# Substitutions in a minibinder against a WYL domain-containing protein

The target is a WYL domain-containing protein from Methylococcales.

Target sequence: MELTDYIASNRAVAEAVCQRLAHEIDKLGLSATVTYPQYEGSSFELIKDPYTGQQNLCCYWFDQHKRHRLGRLQFNSDGSFYAEYDVSQPHPTKKKWFIESVTAWGQADNMKAEAKLLPMAQ

Starting binder: NEEEREIREMIIEIIEILRDIVKELRRIIKSMEAKGDPKNAKMLEMLKAILDELMKLLEEFADALDDL

Predicted complex (target, then binder):
């Protein structure tokens, strides 16, 4: 099974995950420039499970200006997934920045999500 | 001064490394919670405690950077 087959077969779940991440990002009410995870704009690879040999799709998102990884969507052998996506936000009262680390995980029919504020070095 | 700049750059790198570790630990914890295996309950609680301490450490380095 080729990479393009994995991309096609996981599209429906992946798009639902991207929609959930976008929803969580919108709930943050950020005023800064925000990019959203989009499946079509992802970098793709197959990651082999070292115990079963099963290949699983992994999608990456990068900041085109800094070549930093903004996030990933990783499918697991049991059909679950884990996704994360970072958005930068300025602190409301201090002259520094934070990252909202937005995550979505679980199964397509039982997806959970959260956002967590993490310190930004810059 | 040059020494202060070097310390600032080191703290920045430490923050980025700690953030990556926090993210991987959060992923592991969420995977274990989703499986719900009662045999892992004590390990899950220990990992959550470790995550809390790593978050505190991350905040301390971020505060140190602000003081430079």
């Amino acid at each position: 099974m080729e990479l393009t087959d994995y991309i096609a077969s996981n599209r429906a779940v992946a798009e639902a995950v991207c929609q959930r991440l976008a929803h969580e990002i919108d709930k943050l009410g950020l005023s800064a420039t925000v990019t959203y995870p989009q499946y079509e704009g992802s970098s793709f690879e197959l990651i082999k499970d070292p115990y079963t040999g099963q290949q699983n799709l992994c999608c990456y998102w990068f900041d085109q200006h800094k070549r930093h990884r903004l996030g990933r969507l990783q499918f697991n052998s049991d059909g679950s997934f884990y996704a994360e996506y970072d958005v930068s936000q300025p602190h409301p009262t201090k002259k520094k920045w934070f990252i909202e680390s937005v995550t979505a995980w679980g199964q397509a029919d039982n997806m959970k999500a959260e956002a967590k504020l993490l310190p930004m070095a810059q | 001064n040059e020494e202060e700049r070097e310390i600032r750059e080191m703290i920045i790198e430490i923050i980025e490394i700690l953030r990556d570790i926090v993210k991987e630990l959060r992923r592991i914890i969420k995977s274990m919670e989703a499986k719900g295996d009662p045999k892992n309950a004590k390990m899950l609680e220990m990992l959550k405690a470790i995550l809390d301490e790593l978050m505190k450490l991350l905040e301390e380095f971020a505060d140190a950077l602000d003081d430079l």

All structures and binding effects here are computer predictions, not measurements.

## Trial 1: Ile15Val

Ile15Val leaves predicted binding about the same. Either side chain, on the binder's first helix, rests against target Ala121, so isoleucine's extra carbon seems dispensable. The starting design remains the reference, the best design so far.

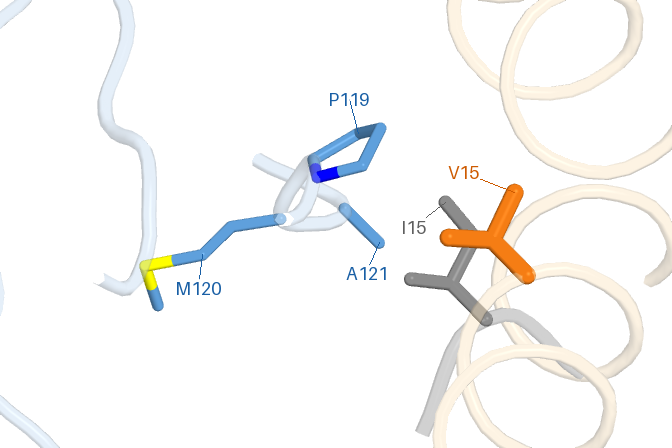
Ile15Val near target Pro119, Met120 and Ala121, with the old side chain gray, the new one orange and target residues blue. In every panel, a dashed line is a polar contact in that particular model; only those that persist from model to model count as bonds in the text.

## Trial 2: Arg19Tyr

The model finds Arg19Tyr neutral, so it is dropped. Tyrosine keeps this first-helix position in contact with target Ile99 and Leu118. It trades arginine's hydrogen bond to the target's Pro119 backbone for one to Asp86, apparently an even exchange.

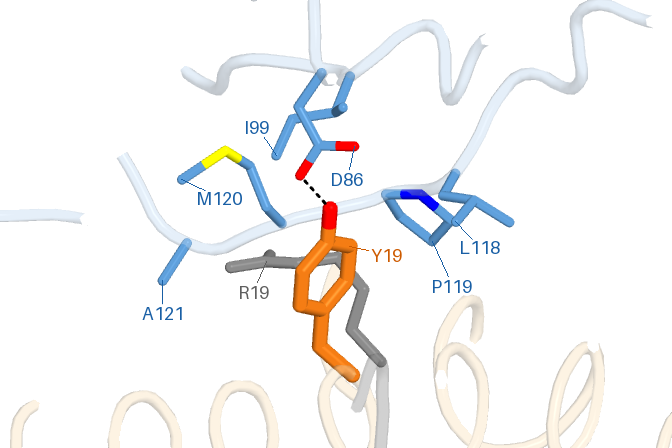
Arg19Tyr with target Asp86, Ile99, Leu118 and Pro119.

## Trial 3: Glu59Trp

Glu59Trp is predicted to strengthen binding greatly. The glutamate, on the second helix, only grazed target Pro119, whereas tryptophan lies across Leu117, Leu118 and Pro119. A broad aromatic ring probably buries this hydrophobic stretch of strand as a carboxylate cannot. This design becomes the reference.

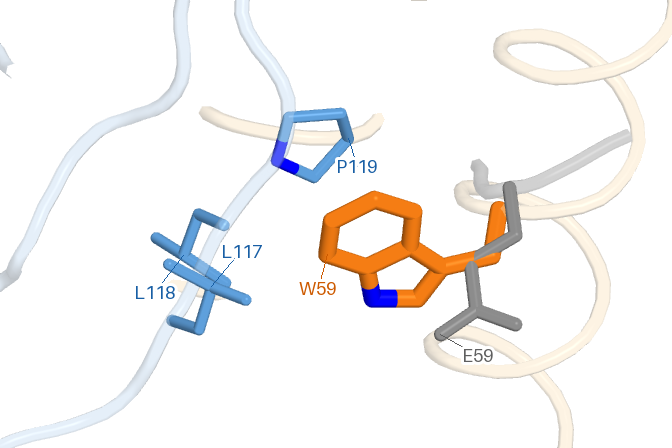
Glu59Trp against target Leu117, Leu118 and Pro119.

## Trial 4: Arg19Tyr

With Trp59 present, Arg19Tyr again makes little computed difference. The same hydrogen-bond swap occurs, and binder Arg26 and Lys30 reach target Thr103 while binder Lys23 loses target Glu84 and Leu118. Arg19 stays.

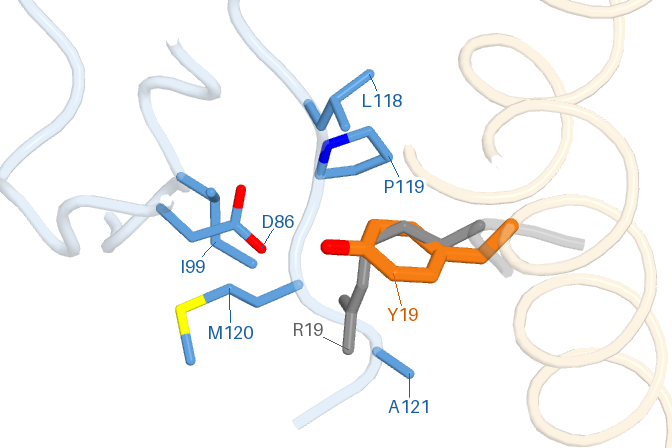
Arg19Tyr beside target Asp86, Ile99, Leu118 and Pro119.

## Trial 5: Ala62Gly

Ala62Gly is computed to be unfavorable and is discarded. Alanine's methyl group, on the second helix, sits against target Pro119, and glycine gives that up, merely brushing Lys96. Glycine also tends to destabilize helices, which may add to the cost.

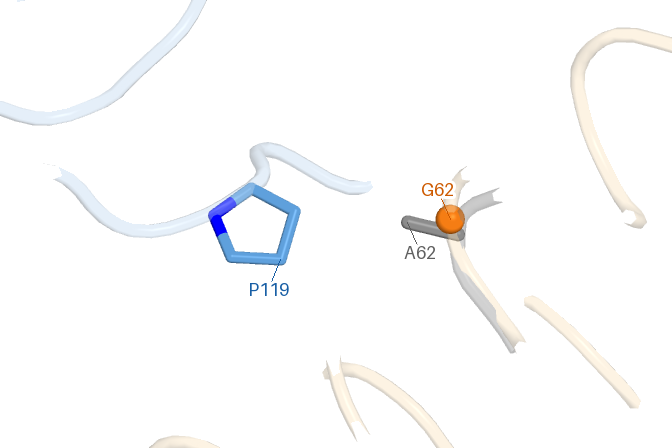
Ala62Gly next to target Pro119.

## Trial 6: Glu33Leu

Predicted binding holds steady with Glu33Leu. The first-helix glutamate only skims target Trp105, and leucine finds no lasting partner. Added hydrophobicity seems of little use without a surface to cover, and Glu33 stays.

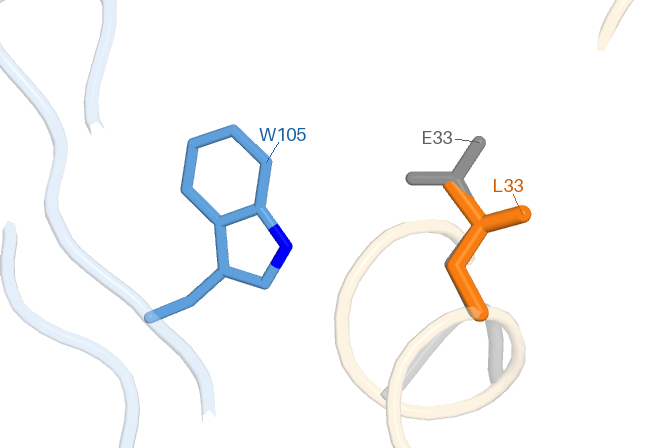
Glu33Leu near target Trp105.

## Trial 7: Arg27Leu + Ala62Gly

Together, Arg27Leu + Ala62Gly leave the design about as likely to bind, by the model. Binder Arg27, on the first helix, touched target Tyr82 but put a positive charge near target Arg72. Leucine contacts both without that repulsion, while binder Gly62 hardly reaches target Pro119.

Since Ala62Gly alone was unfavorable on this reference, Leu27 probably offsets it. Neither is kept.

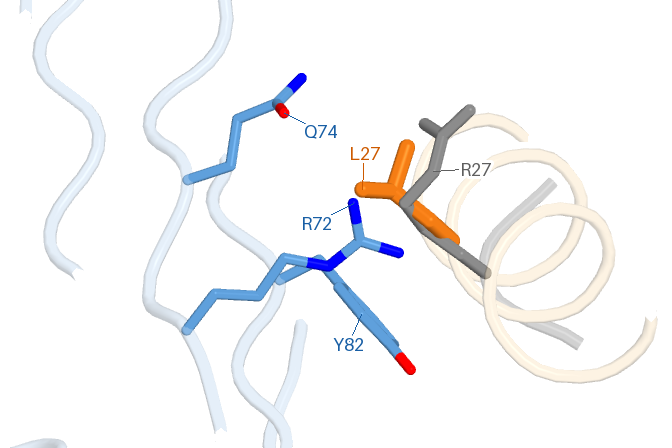
Arg27Leu among target Arg72, Gln74 and Tyr82.

## Trial 8: Arg19Glu

Arg19Glu has no clear effect on predicted binding and is not adopted. Glutamate loses the hydrogen bond to the target's Pro119 backbone and only brushes Ile99 and Leu118. Even charge reversal is tolerated, suggesting that position 19 contributes less than its contacts imply.

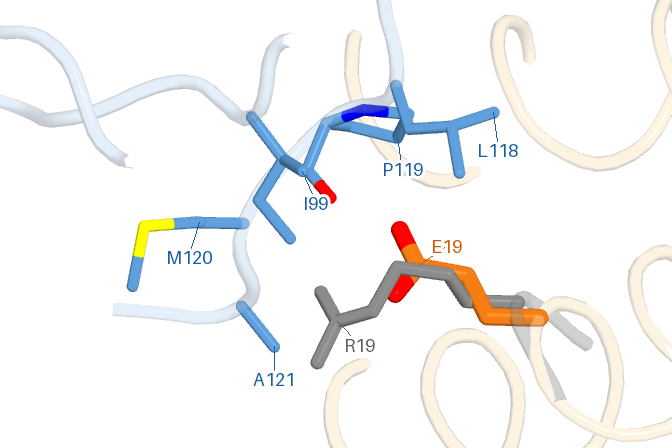
Arg19Glu near target Ile99, Leu118, Pro119 and Met120.

## Trial 9: Ile15Val + Lys30His

Ile15Val + Lys30His is predicted to boost binding. Binder Val15 still meets target Ala121. Further along the first helix, histidine preserves lysine's contacts with target Tyr82, Trp105 and Glu114, replacing the Glu114 salt bridge with hydrogen bonds to Glu114 and Thr103. Binder Arg26 also gains hydrogen bonds to target Thr103 and the Ser101 backbone.

Ile15Val was neutral in the starting design, so His30 is the likelier cause, though it was not tested alone. Its polar ring may suit this mix of aromatic and hydrogen-bonding partners. Both substitutions enter the reference.

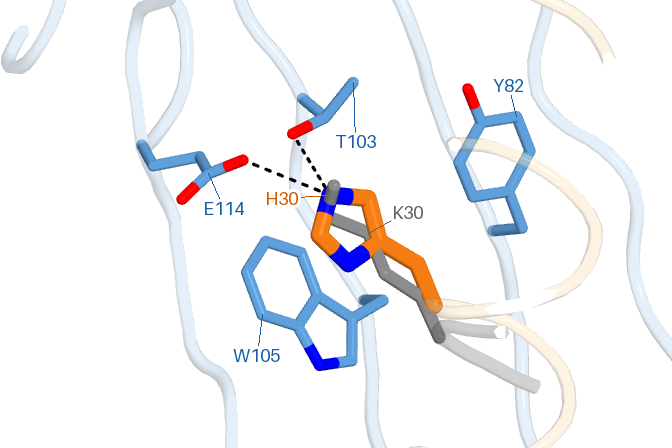
Lys30His with target Tyr82, Thr103, Trp105 and Glu114.

## Trial 10: His30Lys + Trp59Asp

By the model, His30Lys + Trp59Asp makes the design far less likely to bind. Aspartate scarcely reaches target Pro119, abandoning the Phe98, Leu117 and Leu118 surface that tryptophan covered. Lysine restores the salt bridge to target Glu114 but loses Tyr82, and binder Arg26 loses its hydrogen bonds to target Thr103 and the Ser101 backbone.

Trial 3 suggests that removing tryptophan matters greatly, but the two effects are not separated here. The reference stands.

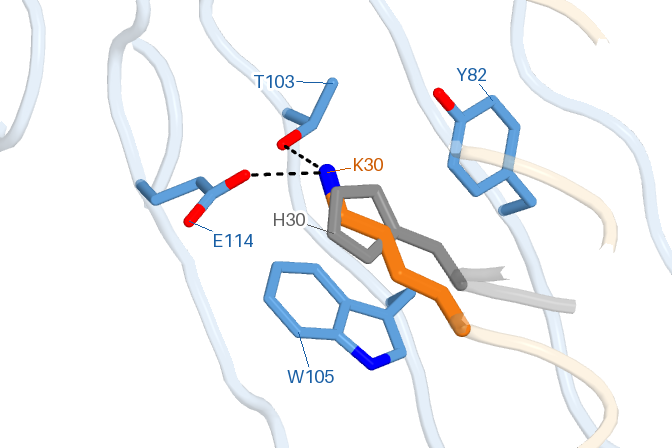
His30Lys with target Tyr82, Thr103, Trp105 and Glu114.

## Trial 11: Met55Glu

Met55Glu is predicted to weaken binding and is set aside. Methionine, on the second helix, lies against target Lys116 and Leu118. Glutamate forms a salt bridge with Lys116, but that may not repay the cost of placing a charge beside the hydrophobic Leu118. Binder Arg26 and His30 also lose hydrogen bonds to target Thr103.

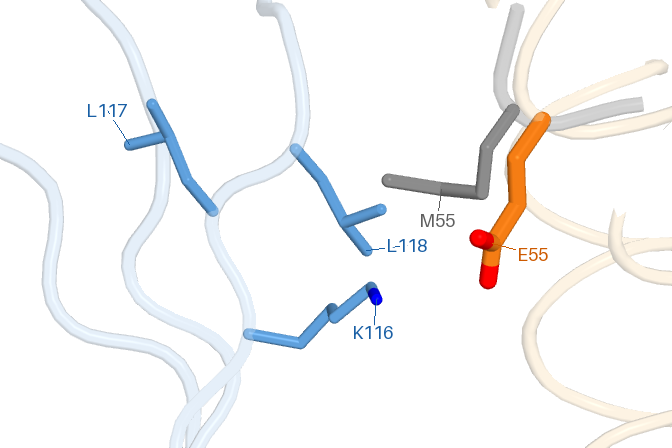
Met55Glu beside target Lys116, Leu117 and Leu118.

## Trial 12: Leu58Ile

The model rates Leu58Ile unfavorable. Both isomers touch target Pro119 from the second helix, so the direct contact does not explain the result. Isoleucine branches nearer the backbone and may shift the local fit, as binder Met55 loses target Lys116. Leu58 stays.

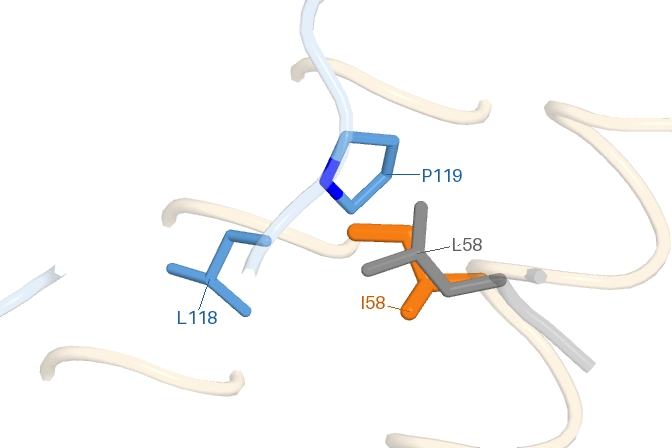
Leu58Ile against target Leu118 and Pro119.

## Trial 13: Arg27Ala

With Arg27Ala, the design is more likely to bind, by the model. Alanine still touches target Tyr82 but puts no positive charge near target Arg72, and binder Lys35 gains a contact with target Asn76. Relief of repulsion is the probable explanation, consistent with trial 7. This is the new reference.

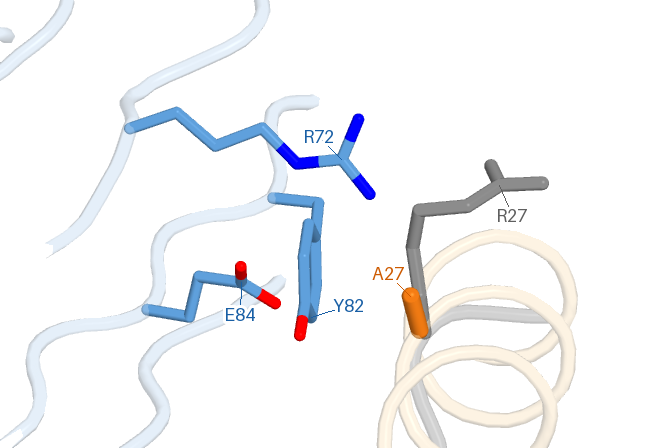
Arg27Ala near target Arg72, Tyr82 and Glu84.

## Trial 14: Asp37Pro

Asp37Pro is computed to be neutral and is not retained. The position lies in the loop between the binder's helices, where neither residue makes a persistent contact with the target.

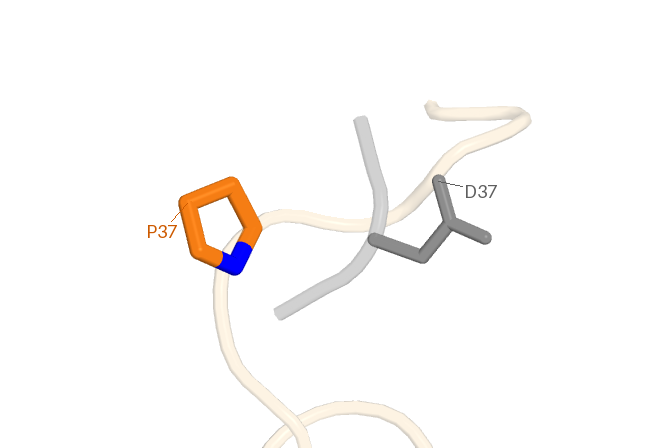
Asp37Pro, with the old binder laid onto the new pose and no target residue close enough to draw.

## Trial 15: Met55Glu

Retried with Ala27 present, Met55Glu is again predicted to diminish binding. The salt bridge to target Lys116 returns at the expense of the Leu118 contact, and binder Arg26 again loses hydrogen bonds. An attractive charge pair evidently need not be a net gain, and Met55 stays.

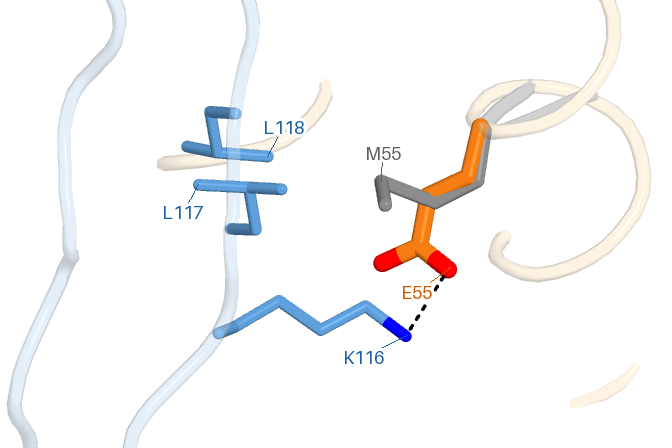
Met55Glu with target Lys116, Leu117 and Leu118.

## Trial 16: Met55Val

Met55Val leaves predicted binding essentially unchanged and is not carried forward. Valine only grazes target Lys116, while binder Val22 picks up target Leu118. Since methionine's own contacts can be spared, glutamate's penalty probably reflects its charge more than lost packing.

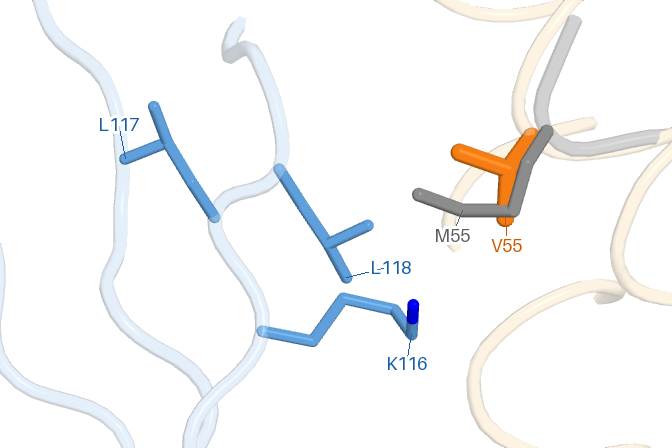
Met55Val near target Lys116, Leu117 and Leu118.

## Trial 17: Arg26Tyr

Arg26Tyr is predicted to weaken binding sharply. From the first helix, arginine hydrogen-bonds to target Ser101 and Thr103, forms a salt bridge with Glu114 and lies along Lys116. Tyrosine engages only Lys116, and binder His30 loses its hold on target Thr103 and some contact with Glu114.

Arginine's charged, multi-donor tip appears to organize a network that a phenol cannot sustain. Arg26 stays.

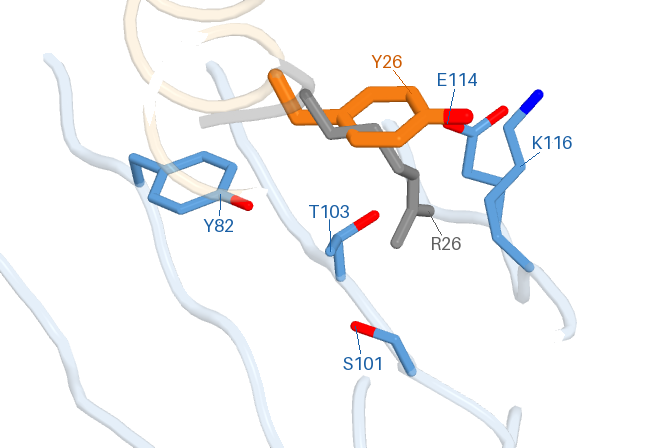
Arg26Tyr among target Tyr82, Ser101, Thr103, Glu114 and Lys116.

## Trial 18: Ile28Glu

The model sees little change from Ile28Glu, which is dropped. Although position 28 is on the first helix, neither side chain keeps in touch with the target, which probably explains the tolerance.

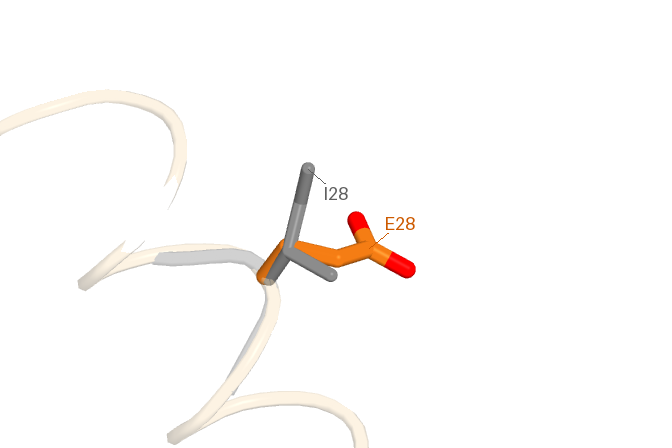
Ile28Glu, with no target residue close enough to draw.

## Trial 19: Ala27Leu

Ala27Leu is computed to be unfavorable, so Ala27 stays. Leucine adds contacts with target Arg72 and Gln74 to the one with Tyr82. However, binder Arg26 loses its hydrogen bond to the target's Ser101 backbone, and binder His30 its bond to target Thr103.

The extra bulk may nudge the helix out of its best position. With trial 7, this suggests that leucine suits the site better than arginine but less well than alanine.

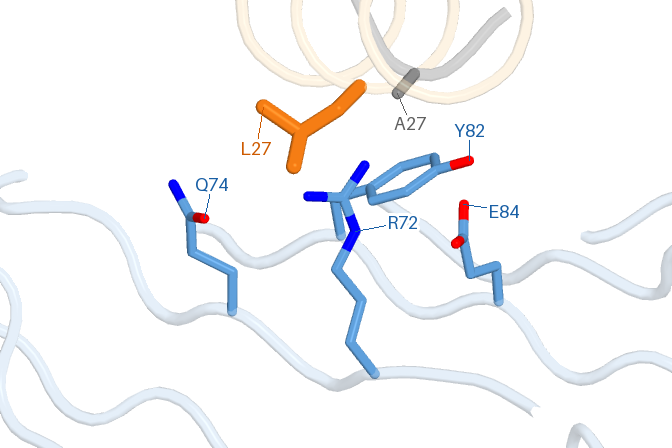
Ala27Leu among target Arg72, Gln74, Tyr82 and Glu84.

## The final design

The best design comes from trial 13 and carries Ile15Val + Arg27Ala + Lys30His + Glu59Trp. It is far more likely to bind than the start, by the model, and its interface is predicted with confidence.

Final binder: NEEEREIREMIIEIVEILRDIVKELRAIIHSMEAKGDPKNAKMLEMLKAILDELMKLLWEFADALDDL

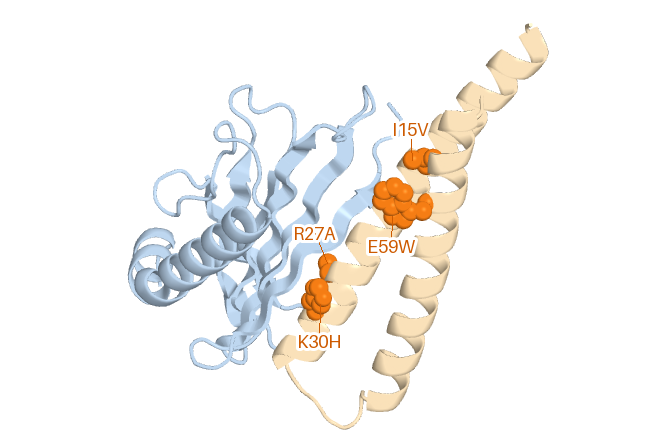
The final complex, with the target pale blue, the binder pale orange and side chains that differ from the start as orange spheres.

## What the predictions favor

The target's hydrophobic patch of Phe98, Leu117, Leu118 and Pro119 favors a large aromatic at binder position 59, with tryptophan giving the biggest predicted gain. Around it, the model prefers leucine to isoleucine at 58, alanine to glycine at 62, and a nonpolar methionine or valine at 55. Avoid acidic residues at 55 and 59.

The target's polar patch of Ser101, Thr103 and Glu114 favors arginine at binder position 26, where tyrosine is very costly. It probably also favors histidine at 30, which meets target Tyr82 and Trp105 as well. Keep binder position 27 small and uncharged, avoiding both positive charge near target Arg72 and bulk that could disturb this network.

Binder positions 15, 19, 28, 33 and 37 tolerate the substitutions tried, with no predicted gain from any of them alone.